Designing a minibinder for Spizellomyces glutathione transferase

The target was glutathione transferase from Spizellomyces, with this sequence: MSEFDKVTLTYFGLQGRAEAIRLLLEDAGIPYDDVRIVDRDQWLELKKDTDRFRFGQMPMVDFNGFCVVQSATIMRFIASRKGYYGDTPQEHVLVDMLADGTEDLQRLYLKAVYSDDAESTTVAFLKNEAPAKLEYFEKILSKANGGAAYFTGPKATFADIFFFDLLDRLTTLHPTILDPFPLLKAFKTRVAERPNIKKYHEANKRPQFVNNPFSTKLGSERIVF

The starting minibinder had this sequence: MARTTPPTDDEIEAVLAIGRRFAEALLERAEAEGDDKNARFARRWLRALDRYSGQELADNAAGALHDLIKDPENRPDFTDDDVDAVRAYLYR

Co-folded model of the target and the binder:
């Protein structure tokens, strides 16, 4: 019985760190149950099952009894089995470099949007730090097939899907952030127009919010979108 | 561990109304005291409530209200009926 015969994703009712996993599952045409936990006490009870939630964290994907945590690990497992990880050892390394670079930029994004002064830190991140990092991604893409396809070549990998997810949320917060980066702008459109990703977005199946729009601690801020 | 029943429109509206009343009272108090951080907190809550609607917004509001109610410093901002409505929303 294949590990993809019954796939269950468990996360909060948010895009968060699960959305790239959803996009990869959708793009690969893998059917899955999307379990969205909205009750904090329900999560605290689930968290006690350390055989399924090994680090006491979500997202978790249950691949027909094989439970995997850590969002990047989950994506790599799917990618290695579904041809989303490159075809040569050199391509595998380039995919990992892009994924790790994407995670670095995502950590800066998360630091900004979850700061106590999130409105000011997010503005600074979007105006200065994110464009400085995106310049490197533009240059890397320009050297990959002239920027006309994906970062490692004509086939998308999980790193392309993961970076797309980050670009999608950056452009939601700052609609013109990609104007200096025409290759990244075209890349974002290219991934969005993939048949299964387009279908997923048009079906309005994704969680509405990237992160919880309501702060739960007085004196802190949240960026709403 | 999926939610067993969807919330009704009345349950959605009740939770969102509690959140709005809380944020409005907090904003008034924070502005009177010169508490810029809590004024911004309240304005962000109100902006979200003004911009969005529906079950996903209420789900997030109920979770946040639940956490706020558990803090004894915030408990006086909520009536027993507020607490009951938030719990009914989350534990149905």

All structures and binding effects here are model predictions, and experiments might tell a different story.

1. We began with L26F+N38S+L49K, taking the starting binder as the reference. L26 had grazed target L218, N38 had hydrogen-bonded to the backbone of target G219, and L49 had rested against target F214. Predicted affinity fell sharply. The binder found no reliable placement, so there were no new contacts to read. A charged lysine beside an aromatic ring was one plausible culprit among the three changes.

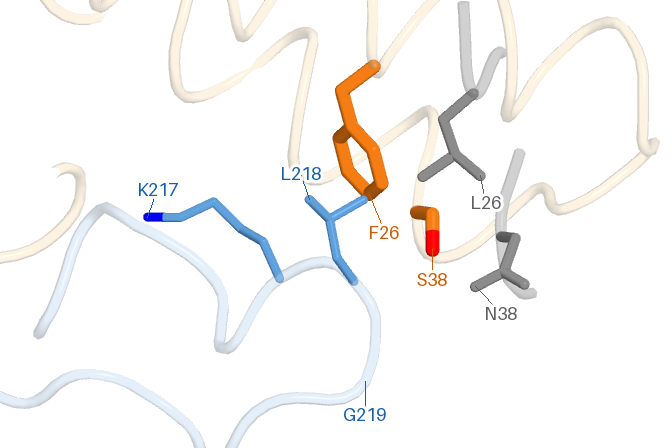
N38S and L26F near target K217, L218 and G219, with old side chains gray, new ones orange and target residues blue. Each close-up shows one of several predicted models, with close polar atoms joined by dashes; the description keeps to bonds found in a majority of the models.

2. Next came L49A+L57F+A64L, at three helical positions that all touched target F214, with L57 also reaching target F209. This design was predicted to bind more weakly. F57 added target P213 and L64 stayed on F214, but A49 lost steady contact and the binder shifted. Perhaps extra bulk on helix 3 could not replace the leucine removed from helix 2.

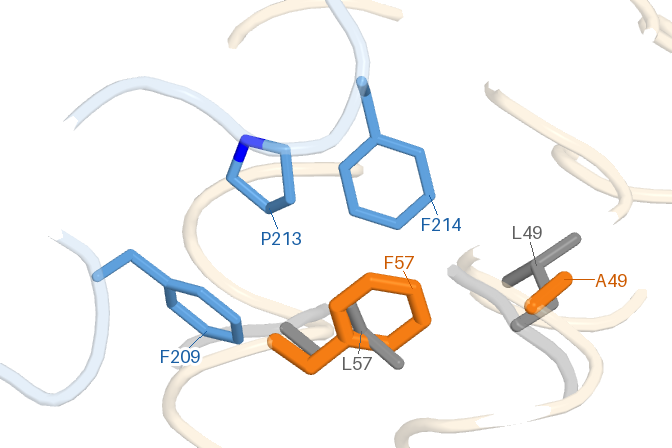
L57F and L49A with target F209, P213 and F214.

3. K37R changed a helix 2 lysine that lay against target G219. Predicted affinity held about level, and the reference stayed. The arginine formed a salt bridge with target D116, while binder R40 lost its own with target E221, so the two effects may have cancelled.

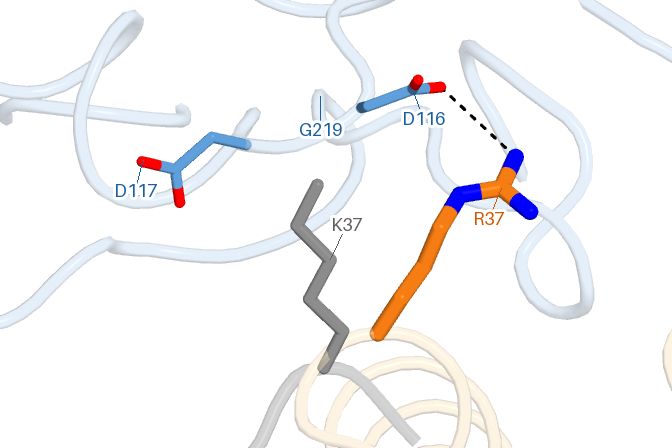
K37R with target D116, D117 and G219.

4. In R44E+A64M, the old arginine on helix 2 had hydrogen-bonded to the backbone of target R222, and the alanine on helix 3 had touched target F214. The pair was predicted to boost binding and became the reference. E44 lay against target K217, M64 met F214, and a shift of the binder let its R51 form a salt bridge with target E221. Methionine may have covered the ring better than alanine, though this comparison alone could not assign credit.

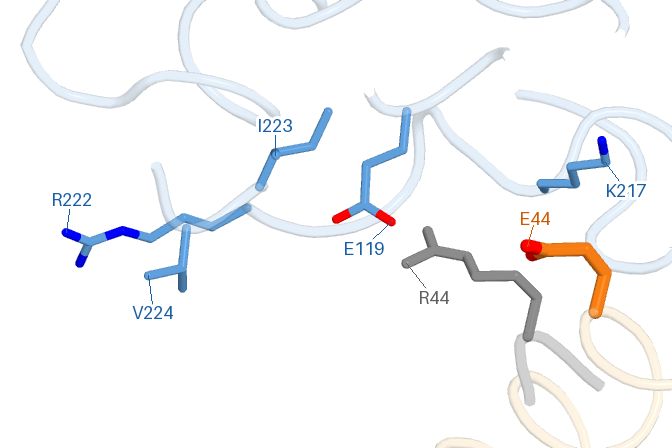
R44E with target E119, K217, R222, I223 and V224.

5. We then had E44D+N60Y+M64A. E44 had contacted target K217, N60 target P213 and F214, and M64 that same F214. The result was a large predicted loss. Y60 reached widely, touching target L14 and V38 and bonding to the backbone of target G13, but both shortened side chains largely let go. Those losses may have outweighed the new contacts, or the tyrosine may itself have fitted poorly.

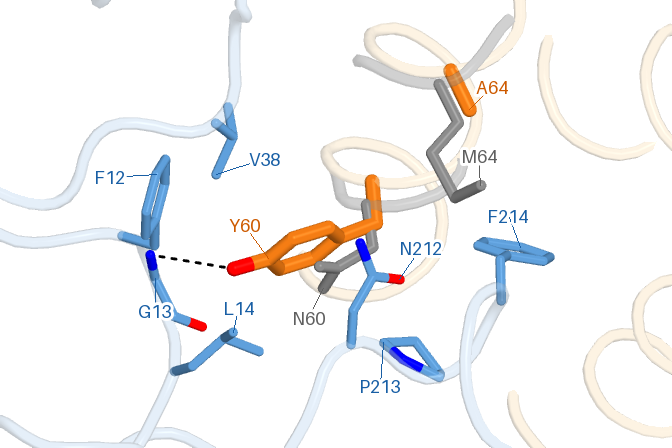
N60Y and M64A with target F12, G13, L14, V38 and N212 to F214.

6. Y52R replaced a loop tyrosine nestled against target F209, P213 and E221. It was predicted to diminish binding severely, and no trustworthy complex emerged. Although arginine might seem a good partner for E221, this spot probably needed the tyrosine ring against its nonpolar neighbors.

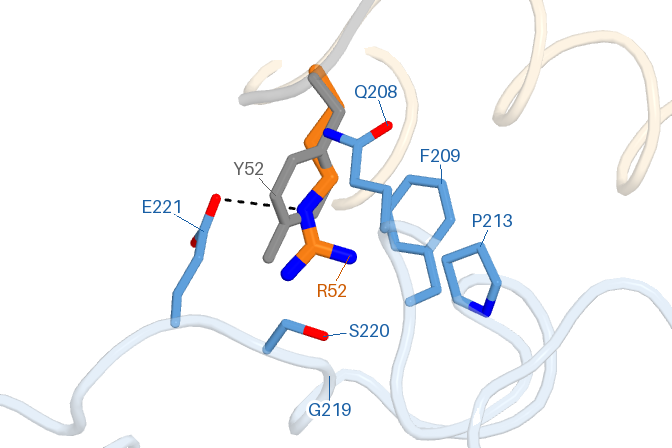
Y52R with target Q208, F209, P213 and G219 to E221.

7. E44R restored the original residue in place of the glutamate beside target K217. Predicted affinity rose steeply, giving a new reference. R44 now hydrogen-bonded to the backbone of target P213, S215 and K217 and formed a salt bridge with target E221. Its positive tip could presumably satisfy backbone carbonyls as an acid could not. Only A64M now separated this binder from the start, so the methionine accounted for the predicted gain in design 4.

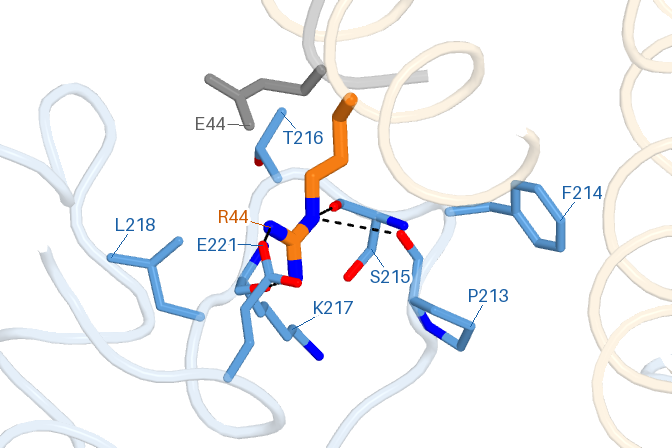
E44R with target P213 to L218 and E221.

8. N60Q lengthened a helix 3 amide that hydrogen-bonded to target N212 and touched target P213 and F214. The change was predicted to be tolerated, with no real gain, and was not kept. Glutamine preserved those contacts and reached target L14 and the backbone of G13, which apparently added little.

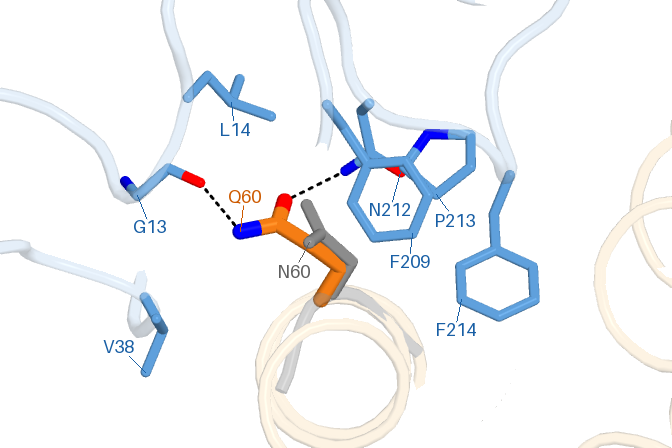
N60Q with target G13, L14, V38, F209 and N212 to F214.

9. With Y52F+A61V, we came to a tyrosine that touched target F209 and hydrogen-bonded to target E221, and an alanine facing target F214. The design was predicted to bind far more weakly. F52 kept F209 and V61 kept F214, but the tyrosine's hydrogen bond vanished, as did the binder's R51 salt bridge and L49 contact. Either the missing hydroxyl or crowding by valine could have unsettled the fit.

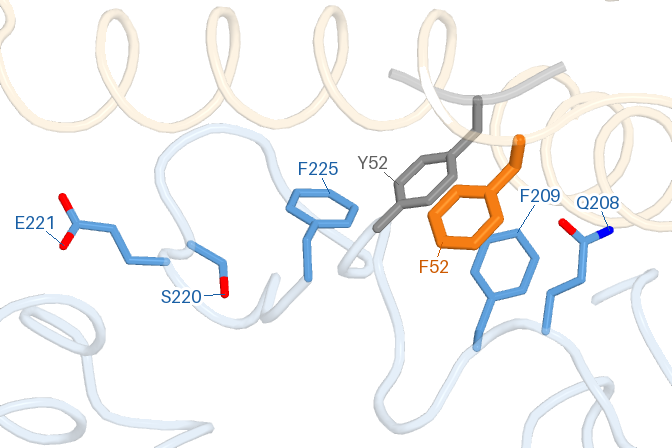
Y52F with target Q208, F209, S220, E221 and F225.

10. Y52T+E56P+D67S involved that same tyrosine, a glutamate bonded to the backbone of target Q208, and an aspartate against target R40 and near target D41. Together they were predicted to be very damaging. T52 bonded to Q208, P56 lost the backbone hydrogen bond, and S67 hardly reached R40. Removing the like-charge pairing with D41 evidently did not compensate, and losing the tyrosine ring was again a possible cause.

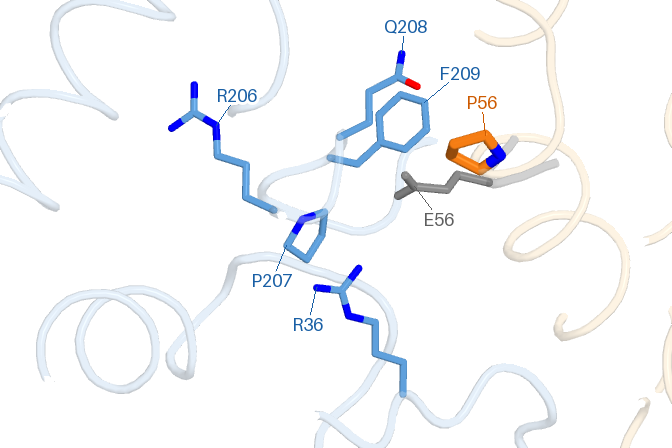
E56P with target R36 and R206 to F209.

11. Then came F41Y+R44V+M64N. F41 had touched target T216, R44 had held the target's backbone and E221, and M64 had lain against target N212, F214 and S215. This combination was predicted to be advantageous and became the reference. V44 settled against target F214, S215 and T216, N64 hydrogen-bonded to N212, and Y41 only brushed F214. Close nonpolar contact and a well-placed amide may have replaced what the longer side chains offered, but no change was tested alone.

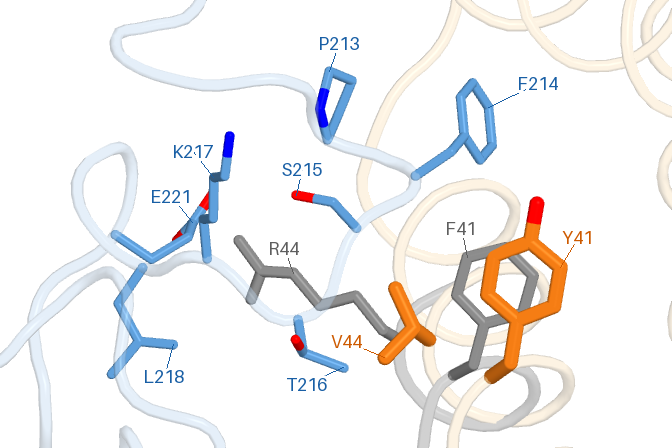
R44V and F41Y with target P213 to L218 and E221.

12. Y91M changed a helix 4 tyrosine that leaned on target D39 and hydrogen-bonded to it. Predicted affinity fell a long way. Methionine scarcely met D39, and several contacts elsewhere rearranged. With no hydroxyl to offer the aspartate, it probably left this end of the binder poorly anchored.

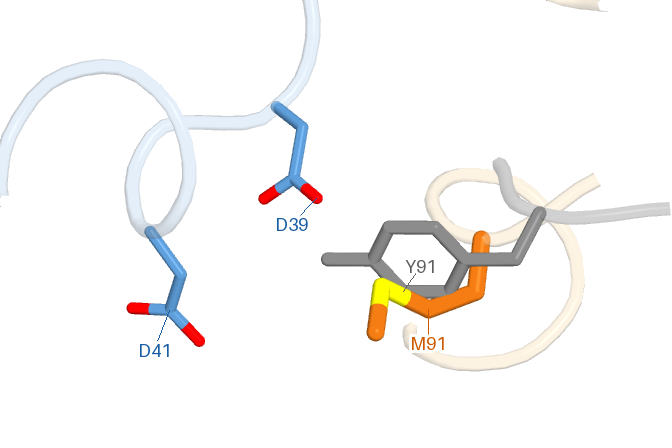
Y91M with target D39 and D41.

13. A48E altered a helix 2 alanine tucked against target P213 and F214. This brought a predicted loss. The glutamate kept both neighbors and hydrogen-bonded to target S220, but binder V44 came away from target F214 and S215. A larger, charged side chain probably disturbed a snug nonpolar fit, despite its extra bonds.

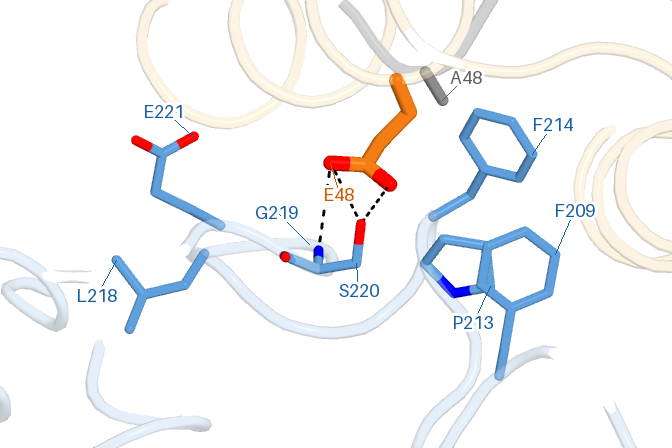
A48E with target F209, P213, F214 and L218 to E221.

14. L57I exchanged a helix 3 leucine, in contact with target F209, P213 and F214, for its isomer. Predicted binding was essentially unchanged, so the reference stood. Isoleucine met the same three residues, suggesting that nonpolar bulk of this size mattered more than its branching.

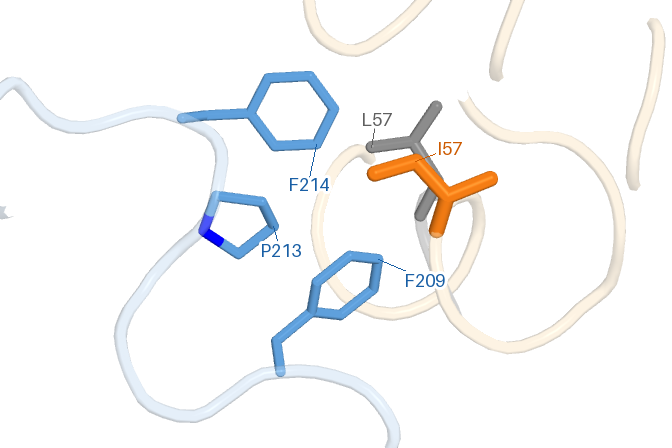
L57I with target F209, P213 and F214.

15. In A2L+Y41F+L49H, the old A2 had only skimmed target Q42, while Y41 had brushed target F214 and L49 had sat against it. The changes were predicted to diminish binding greatly. L2 gained contact with Q42, F41 remained marginal and H49 still met F214, but binder A48 left target P213 and binder R51 lost target E221. The more polar histidine was a plausible cause, though the other changes could have contributed.

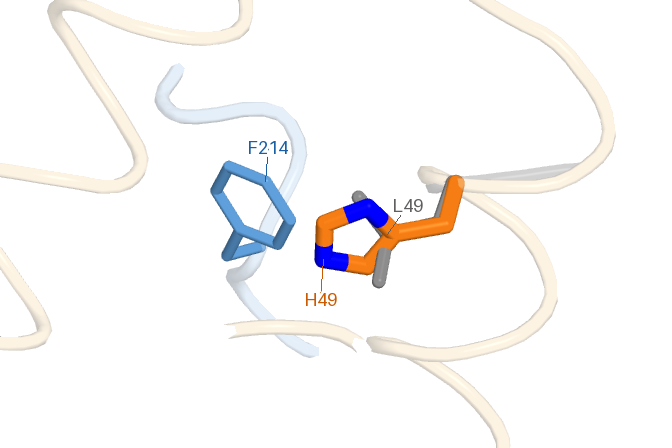
L49H with target F214.

The best binder overall was design 11, which carried F41Y+R44V+A64N relative to the start and was predicted to bind far more tightly. Its sequence was: MARTTPPTDDEIEAVLAIGRRFAEALLERAEAEGDDKNARYARVWLRALDRYSGQELADNAAGNLHDLIKDPENRPDFTDDDVDAVRAYLYR

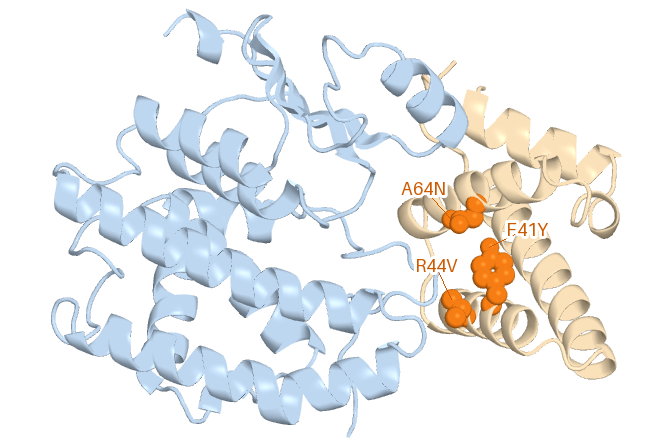
The final complex, with the target pale blue, the binder pale orange and side chains that differ from the start as orange spheres.

So what did this target want? The predictions favored a largely nonpolar cradle for the target loop bearing F209, P213 and F214. The binder supplied W45, leucine at 49, leucine or isoleucine at 57, alanines at 48 and 61, and tyrosine at 52. Position 44 did well with arginine, or with valine alongside Y41 and N64. Position 64 suited methionine or, in that same combination, asparagine bonded to target N212. Position 60 accepted either amide.

Around that core, the favored design used polar anchors: binder Y91 and H66 to target D39, K70 to target D41, R51 to target E221, and E56 to the backbone of target Q208. Of these, only Y91 was tested alone.

The predictions argued against glutamate at binder positions 44 and 48, arginine at 52 and methionine at 91. Every other replacement of Y52 or L49 also came with a predicted loss, though always alongside further changes. Extra contacts alone did not ensure a predicted gain, and keeping the fit around target F214 seemed to matter more.